# Recognition of a plant phosphotransfer protein by a minibinder

An exposed histidine marks the binding site on this target, a histidine-containing phosphotransfer protein from vascular plants. Proteins of this family use that histidine to relay a phosphoryl group between signalling partners.

Target sequence: MDPGMLQRQYVELMQASFQENLLDDQFSQLQQLQDPTNPDFVAEVVSLFFEDSEKLLNDLSKTFEHNPMNFKQIDAYVHQFKGSSASIGAARVKALCVAFRAYCEEENRDGCWQCLQQVKREFFLVKTRLQALLQLEEKIIAAGGTVPLLE

Starting minibinder, 81 residues: MPSRRQRRAYRRRARRIAYIFRRIDEYLEERGVDLDEFGREFGVFREEPQPDNRMLFGMLRQFFRRHGLPTDLLDRLERMA

Computed backbone of the complex, before any changes:
């Protein structure tokens, strides 16, 4: 495969990710940390984000089984999820976590439940996008090219 | 708000994170590393709780390697966290 074509596909997907606010500049800063001595660095950090997020979402889902609902526990999990999302640059997940925390403060069970469903959908979207971006990176390297940096 | 026990655990973690960053800031400053660069990349970890410290220390080790710095301080700090 021509690395130039793969590189154009990568740039287009990255540009779309920023335009949709699915990723923000924190992700670009993560990419800039990677160097030839640790070429899997971004992939490793992204994998940790997936692992942490999936555990947090599972734990959050379990909190909705309790009566009475422990809104303070939910807020603590959501605050951690907001932090993890911010660290990777998952801007839309971060924004949903802000709204989620407001519903927790109001002790609004239905609002919290709806936010949980929305954040699960948004996490799936950013996970799928990050996986697609990382697969393109692997293809570019395999074709003898270098992964472009957006500026 | 979390339970009294949870609030104490949160405060202990926050103090440990603050201590870790103070040690790293001093170490980097002594070696002439741009603290503005460091602050831009790691500010989120000072302000936002994380599920654990794996992402933070992974990124810290990469930052140290890019700047030609040994990571033994980070290994010690991670064991404390």
């Amino acid at each position: 495969m021509d690395p130039g074509m793969l590189q154009r596909q990568y740039v287009e997907l990255m540009q779309a990710s920023f335009q949709e606010n699915l990723l923000d500049d924190q992700f670009s800063q993560l990419q800039q940390l990677q160097d030839p001595t640790n070429p899997d660095f971004v992939a490793e950090v992204v994998s940790l984000f997936f692992e942490d997020s999936e555990k947090l979402l599972n734990d959050l889902s379990k909190t909705f089984e309790h009566n009475p609902m422990n809104f303070k526990q939910i807020d603590a999990y959501v605050h951690q999820f907001k932090g993890s999302s911010a660290s990777i640059g998952a801007a839309r997940v971060k924004a949903l976590c802000v709204a989620f925390r407001a519903y927790c403060e109001e002790e609004n069970r239905d609002g919290c439940w709806q936010c949980l469903q929305q954040v699960k959908r948004e996490f799936f979207l950013v996970k799928t996008r990050l996986q697609a971006l990382l697969q393109l990176e692997e293809k570019i390297i395999a074709a003898g090219g270098t992964v472009p940096l957006l500026e | 708000m979390p339970s009294r026990r949870q609030r104490r655990a949160y405060r202990r973690r926050a103090r440990r994170i603050a201590y870790i960053f103070r040690r790293i800031d001093e170490y980097l400053e002594e070696r002439g590393v741009d603290l503005d660069e460091f602050g831009r990349e790691f500010g989120v970890f000072r302000e936002e709780p994380q599920p654990d410290n794996r992402m933070l220390f992974g990124m810290l080790r990469q930052f140290f390697r890019r700047h030609g710095l040994p990571t033994d301080l980070l290994d010690r700090l991670e064991r404390m966290a």

The histidine is the target's H79, set in a largely helical surface. Each step makes one mutation in the binder and compares the result with the running best. All structures and binding effects are computed rather than measured, and they may be mistaken.

## Step 1: P2E

For the binder carrying P2E, predicted association with the target is on par with the starting design. P2, in the N-terminal loop, only grazes the target's K72, and glutamate finds no lasting partner. The pose shifts, but the position appears to contribute little. Proline stays.

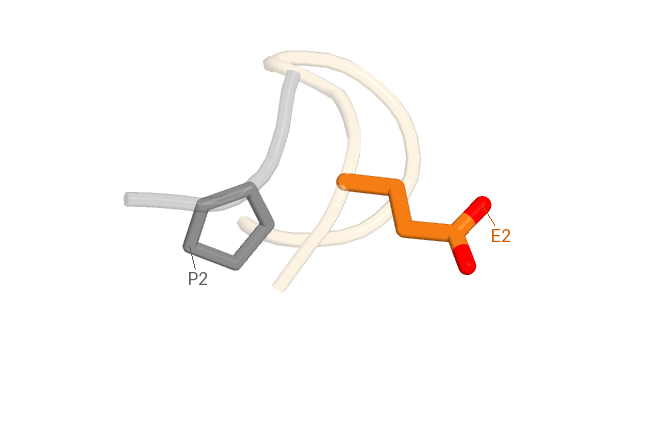
P2E, with the old binder overlaid on the new pose, the old side chain gray and the new one orange; target residues, blue in other close-ups, are too distant to appear. These views use one predicted model apiece and draw its polar contacts as dashes; the description keeps to bonds found in a majority of the models.

## Step 2: R65N

For binding to the target, R65N is predicted to be inconsequential. R65 in helix 3 brushes the target's T37 and N38, whereas asparagine makes no persistent contact. The pose shifts and the binder's M80 meets the target's L48, with no net benefit. Arginine stays.

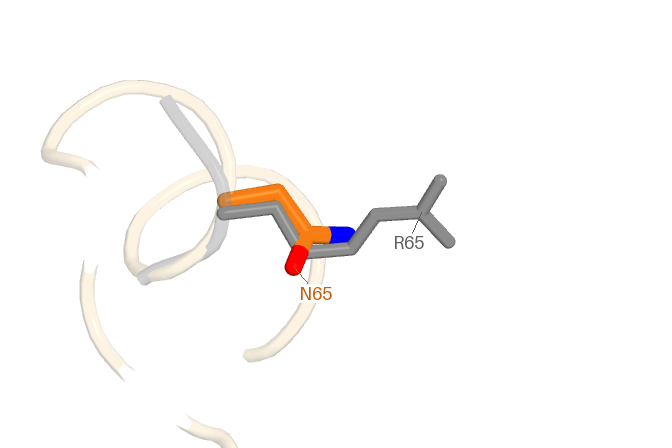
R65N, with the old binder overlaid on the new pose and no target residue near enough to draw.

## Step 3: E41H

With E41H, the binder is expected to rank above the running best. E41 in helix 2 simply rests against the target's L33. Histidine keeps that contact, lies against the target's Q29 and hydrogen-bonds to its side chain and backbone, while its own backbone bonds to the target's Q26. In the shifted pose, the binder's Y10 also meets the target's H79. A ring that can both pack and donate a hydrogen bond plausibly suits this partly polar patch. E41H is carried forward.

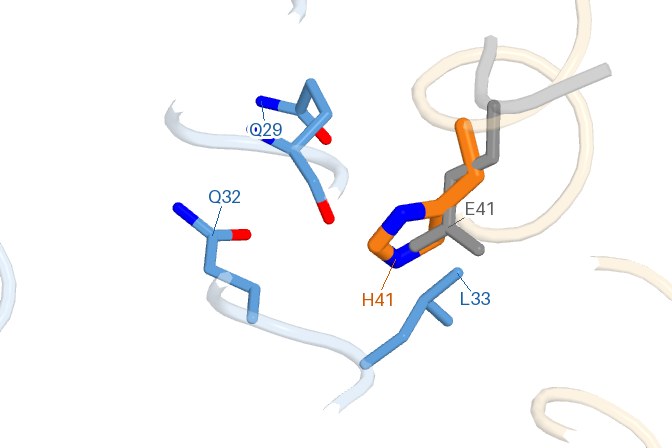
E41H beside the target's Q29, Q32 and L33.

## Step 4: R40Y

Following R40Y, computed affinity decreases relative to the running best. R40 in helix 2 hardly reaches the target's Q29. Tyrosine settles against it, but the binder's neighbouring H41 loses its hydrogen bonds to the target's Q26 and Q29 side chains. The added packing seems a poor exchange for those bonds, and the mutation is dropped.

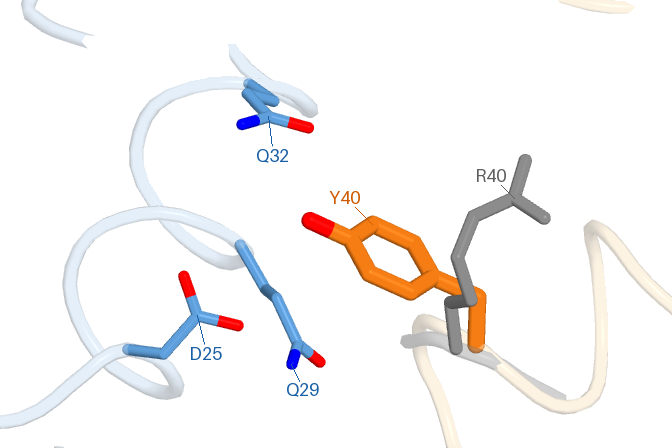
R40Y with the target's D25, Q29 and Q32.

## Step 5: M59L

Bearing M59L, the binder is predicted to bind less strongly. M59 in helix 3 nestles among the target's L30, L33 and F41. Leucine is also hydrophobic, but its shorter, branched side chain may fit this cluster less well. The variant cannot be placed reliably on the target, so this remains an inference. Methionine stays.

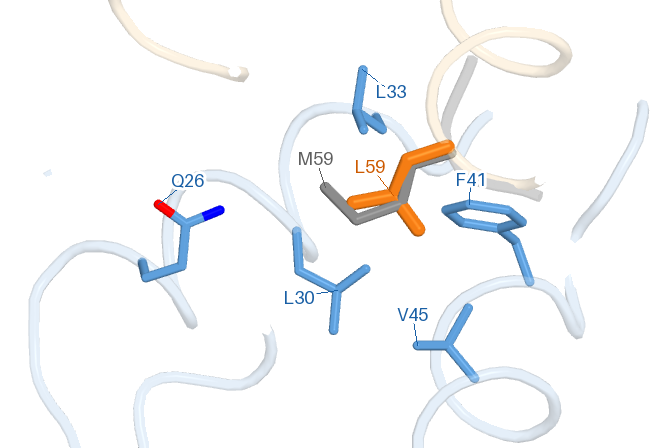
M59L among the target's Q26, L30, L33, F41 and V45.

## Step 6: M59Y

M59Y is predicted to render the binder far less potent at binding than the running best. Again, no dependable pose emerges. Tyrosine brings a rigid ring and a hydroxyl to the nonpolar cluster that methionine occupies. Together with the leucine result, this suggests a need for a slender, flexible chain. The mutation is dropped.

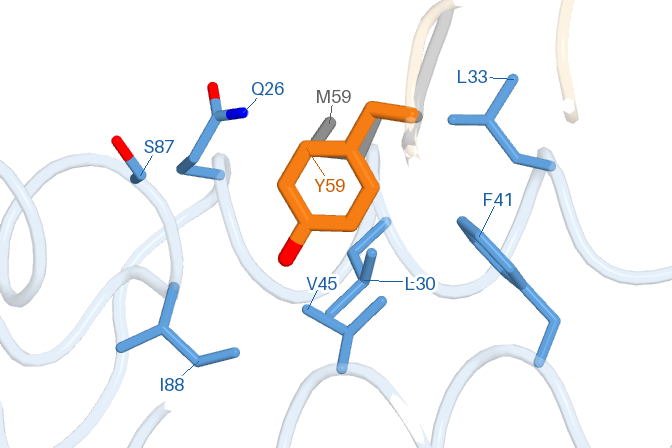
M59Y overlaid on the earlier pose, with target residues including L30, L33, F41 and V45.

## Step 7: F63I

With F63I, modelled association is disfavored relative to the running best. F63, a turn beyond M59 in helix 3, leans on the target's L33. Isoleucine may lack the reach and broad face to cover that leucine, although the variant's placement is too uncertain to show this. Phenylalanine stays.

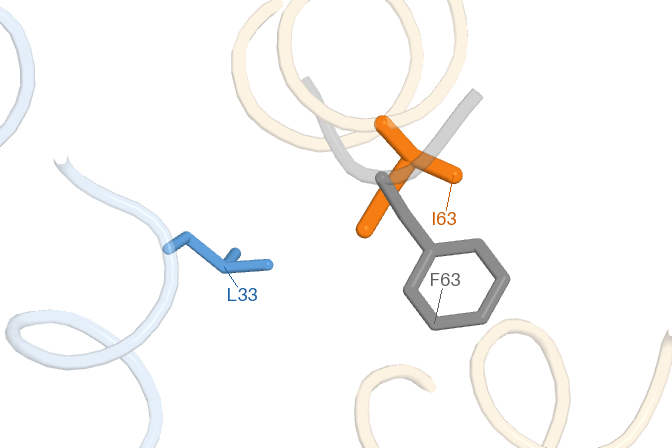
F63I beside the target's L33.

## Step 8: F45A

For binding, F45A is predicted to be very harmful. F45 in helix 2 lies against the target's S87, and the alanine variant has no well-defined pose. That contact alone hardly explains so large a loss, so the ring may also support the binder's own fold. The mutation is dropped.

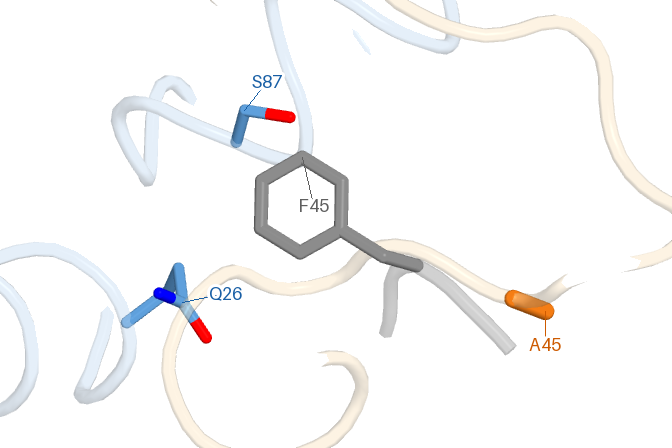
F45A with the target's Q26 and S87.

## Step 9: P51F

With P51F, the binder is expected to rank above the running best. P51, in the loop before helix 3, rests on the target's Q80, whereas phenylalanine only skims the target's G83, S84 and S87.

Other contacts rearrange. The binder's M1 meets the target's E105, its Q50 moves from the target's G83 to H79, and its R54 gains a salt bridge with the target's E51. Meanwhile the binder's H41 gives up its packing and side-chain hydrogen bond with the target's Q29. The new ring's contacts do not explain the gain, which may come from freeing the loop of a proline's constraint. P51F is carried forward.

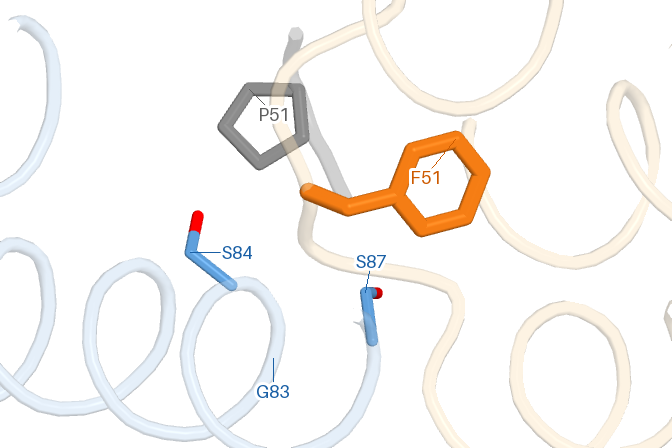
P51F near the target's G83, S84 and S87, with the old binder overlaid on the new pose.

## Step 10: R40N

Following R40N, predicted affinity is maintained. Arginine and asparagine alike make only glancing contact with the target's Q26 and Q29. Unlike tyrosine, asparagine appears to leave the binder's H41 undisturbed, which may be why it is tolerated. The running best keeps arginine.

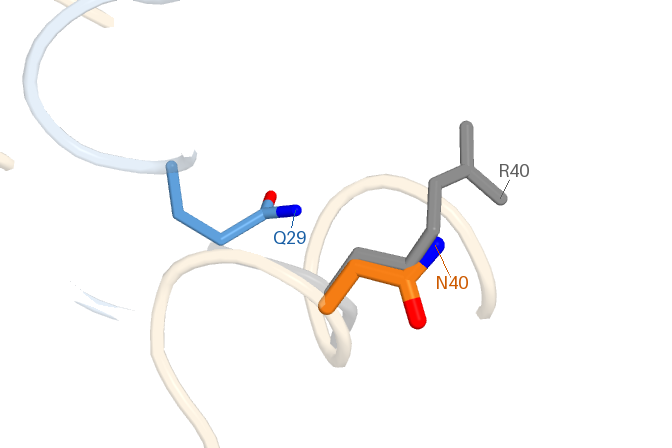
R40N beside the target's Q29.

## Step 11: R54S

Bearing R54S, the binder is modelled as binding less strongly. R54 in helix 3 lies along the target's L48 and forms a salt bridge with its E51. Serine, short and neutral, holds neither contact, and the binder adopts a different pose. Both reach and charge probably matter here. Arginine stays.

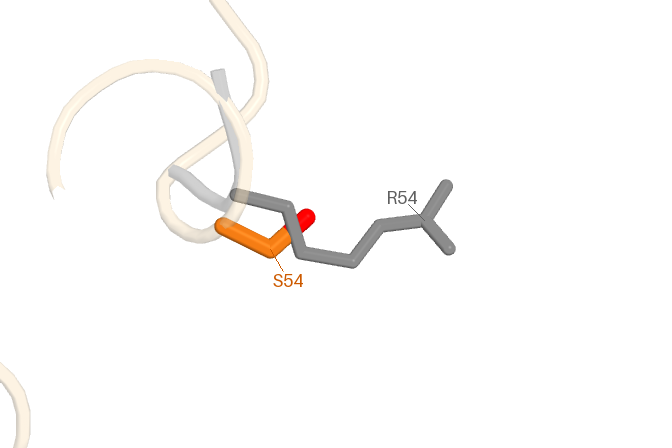
R54S, with the old binder overlaid on the new pose and no target residue within drawing range.

## Step 12: E48D

E48D is expected to make the binder far less potent at binding. From the loop after helix 2, E48 forms salt bridges with the target's K82 and K94. Aspartate retains the charge but is a methylene shorter, perhaps too short to span these lysines. No trustworthy pose is available to confirm this. Glutamate stays.

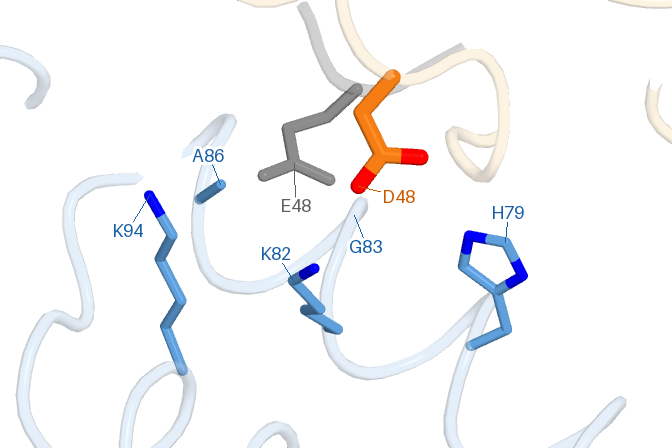
E48D overlaid on the earlier pose, with the target's H79, K82, G83, A86 and K94.

## Step 13: Q62R

For the binder carrying Q62R, predicted association is strongly disfavored. Q62 in helix 3 sits against the target's L33 and F41, hydrogen-bonding to the L33 backbone and to the target's N38. Arginine is longer and charged, and its side chain cannot accept hydrogen bonds. Any of these differences could spoil the fit, but the variant's pose is unresolved. The mutation is dropped.

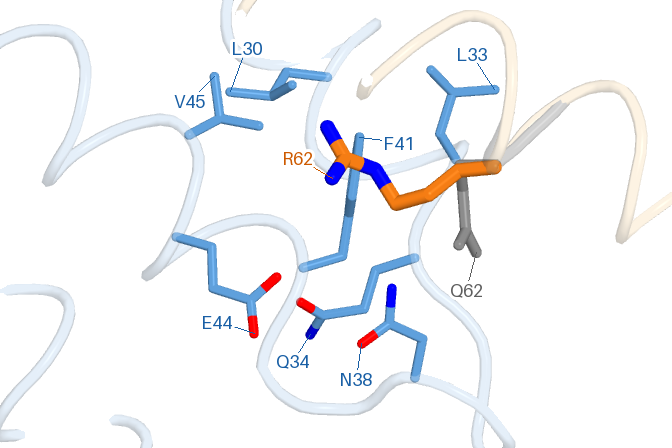
Q62R overlaid on the earlier pose, with target residues including L33, N38 and F41.

## Step 14: Q62M

For binding, Q62M is computed to be harmful. Methionine fits against the target's L33, Q34, N38 and F41 but lacks glutamine's hydrogen bonds, and the binder's R66 loses its bond to the target's Q34 backbone. The binder's H41 regains its bond to the target's Q29 and its M55 meets the target's L48, without making up the difference. Filling the space is apparently not enough, and glutamine stays.

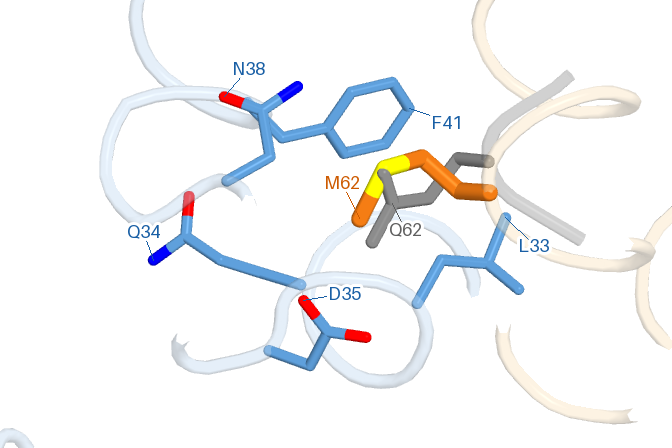
Q62M among the target's L33, Q34, D35, N38 and F41.

## Step 15: G58R

With G58R, the binder is predicted to rank far above the running best. G58 in helix 3 has no side chain and scarcely meets the target's F41. Arginine stretches across the target's F41 and V45, hydrogen-bonds to its N38 and forms a salt bridge with its E44. It seems to fill a vacancy with matching chemistry, its aliphatic stem on nonpolar surface and its charged tip at the polar rim.

Elsewhere, the binder's D52 backbone gains a hydrogen bond to the target's S84, and the binder's R66 bonds to the target's Q32 backbone and rests against its D35. G58R is carried forward.

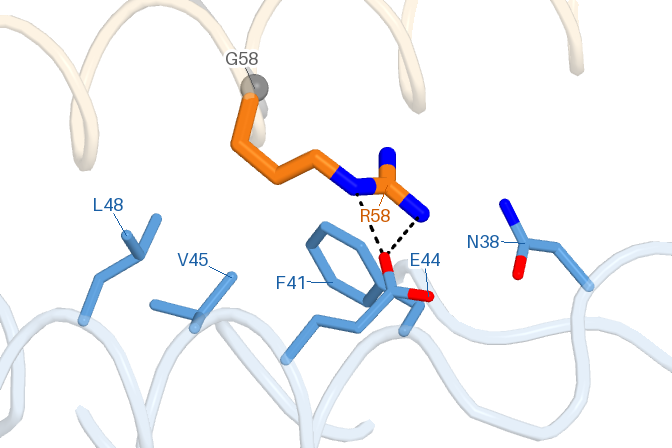
G58R with the target's N38, F41, E44, V45 and L48.

## Step 16: H41R

Following H41R, computed affinity decreases sharply. Arginine still lies against the target's L33, but the hydrogen bonds to its Q26 and Q29 disappear. More distant links also go, between the binder's M1, Y10 and E48 and the target's E105, D75 and K94, respectively. Neither glutamate nor arginine reproduces histidine's bonding here, which suggests that the compact ring helps seat the binder. Histidine stays.

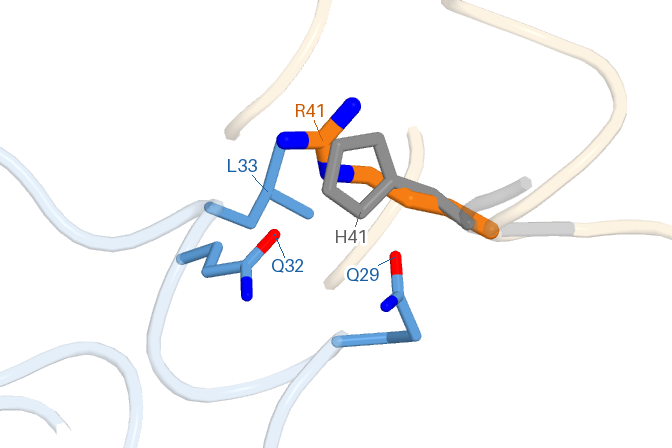
H41R beside the target's Q29, Q32 and L33.

## Step 17: D52Y

Bearing D52Y, the binder is predicted to bind much less strongly. The binder's loop residue D52 touches the target's own D52, an apparently unfavorable meeting of like charges, while its backbone hydrogen-bonds to the target's S84. Tyrosine removes the repulsion but keeps no stable contact.

The binder's Q50, R54 and M55 gain interactions with the target's H79, D52 and V45, respectively, yet its M1, Q6 and Y10 lose hydrogen bonds to the target's E105, K72 and D75. Aspartate may maintain a loop shape worth more than the repulsion costs. The mutation is dropped.

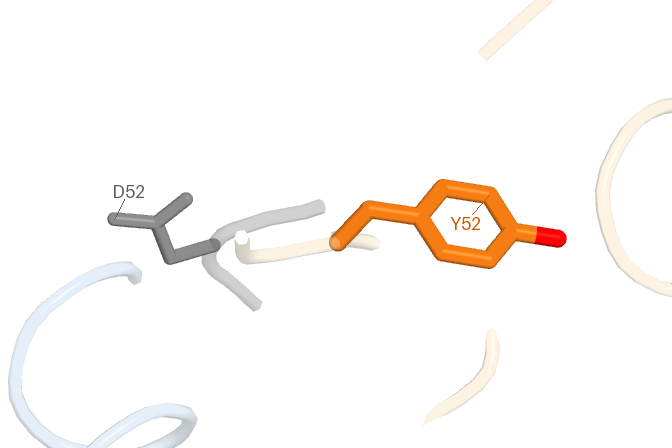
D52Y, with the old binder overlaid on the new pose and no target residue close enough to show.

## What the target asks of a binder

The best design overall is that of step 15, which combines E41H, P51F and G58R. It is predicted to bind far better than the start, and its interface is modelled with confidence.

Final sequence: MPSRRQRRAYRRRARRIAYIFRRIDEYLEERGVDLDEFGRHFGVFREEPQFDNRMLFRMLRQFFRRHGLPTDLLDRLERMA

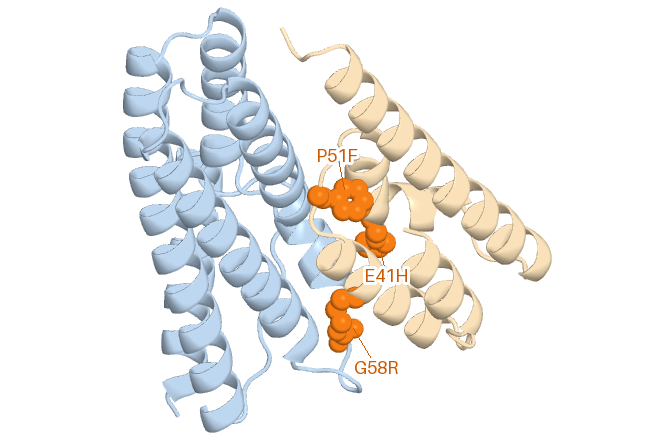
The final complex, with the target pale blue, the binder pale orange and the side chains that differ from the start as orange spheres.

The predictions favor a binder whose helix 3 covers the target's hydrophobic L30, L33, F41, V45 and L48 while bonding to the polar residues around them. On the binder, this means a flexible methionine at 59, an aromatic ring at 63 and a glutamine amide at 62. Arginines at 54 and 58 add packing and pair with the target's E51 and E44.

Outside that helix, the predictions favor histidine at binder position 41 for the target's Q26 and Q29, phenylalanine at 45 over the target's S87, and glutamate at 48 to reach the target's K82 and K94. The binder's loop fares better with phenylalanine than proline at 51, and with aspartate than tyrosine at 52. Binder positions 2 and 65 tolerate the changes tried, as does 40 with asparagine.

The changes to avoid, by these predictions, are shortening a salt-bridging side chain, reshaping a well-fitted hydrophobic one, trading hydrogen bonds for bulk, and removing an apparent charge clash without regard for the loop that holds it.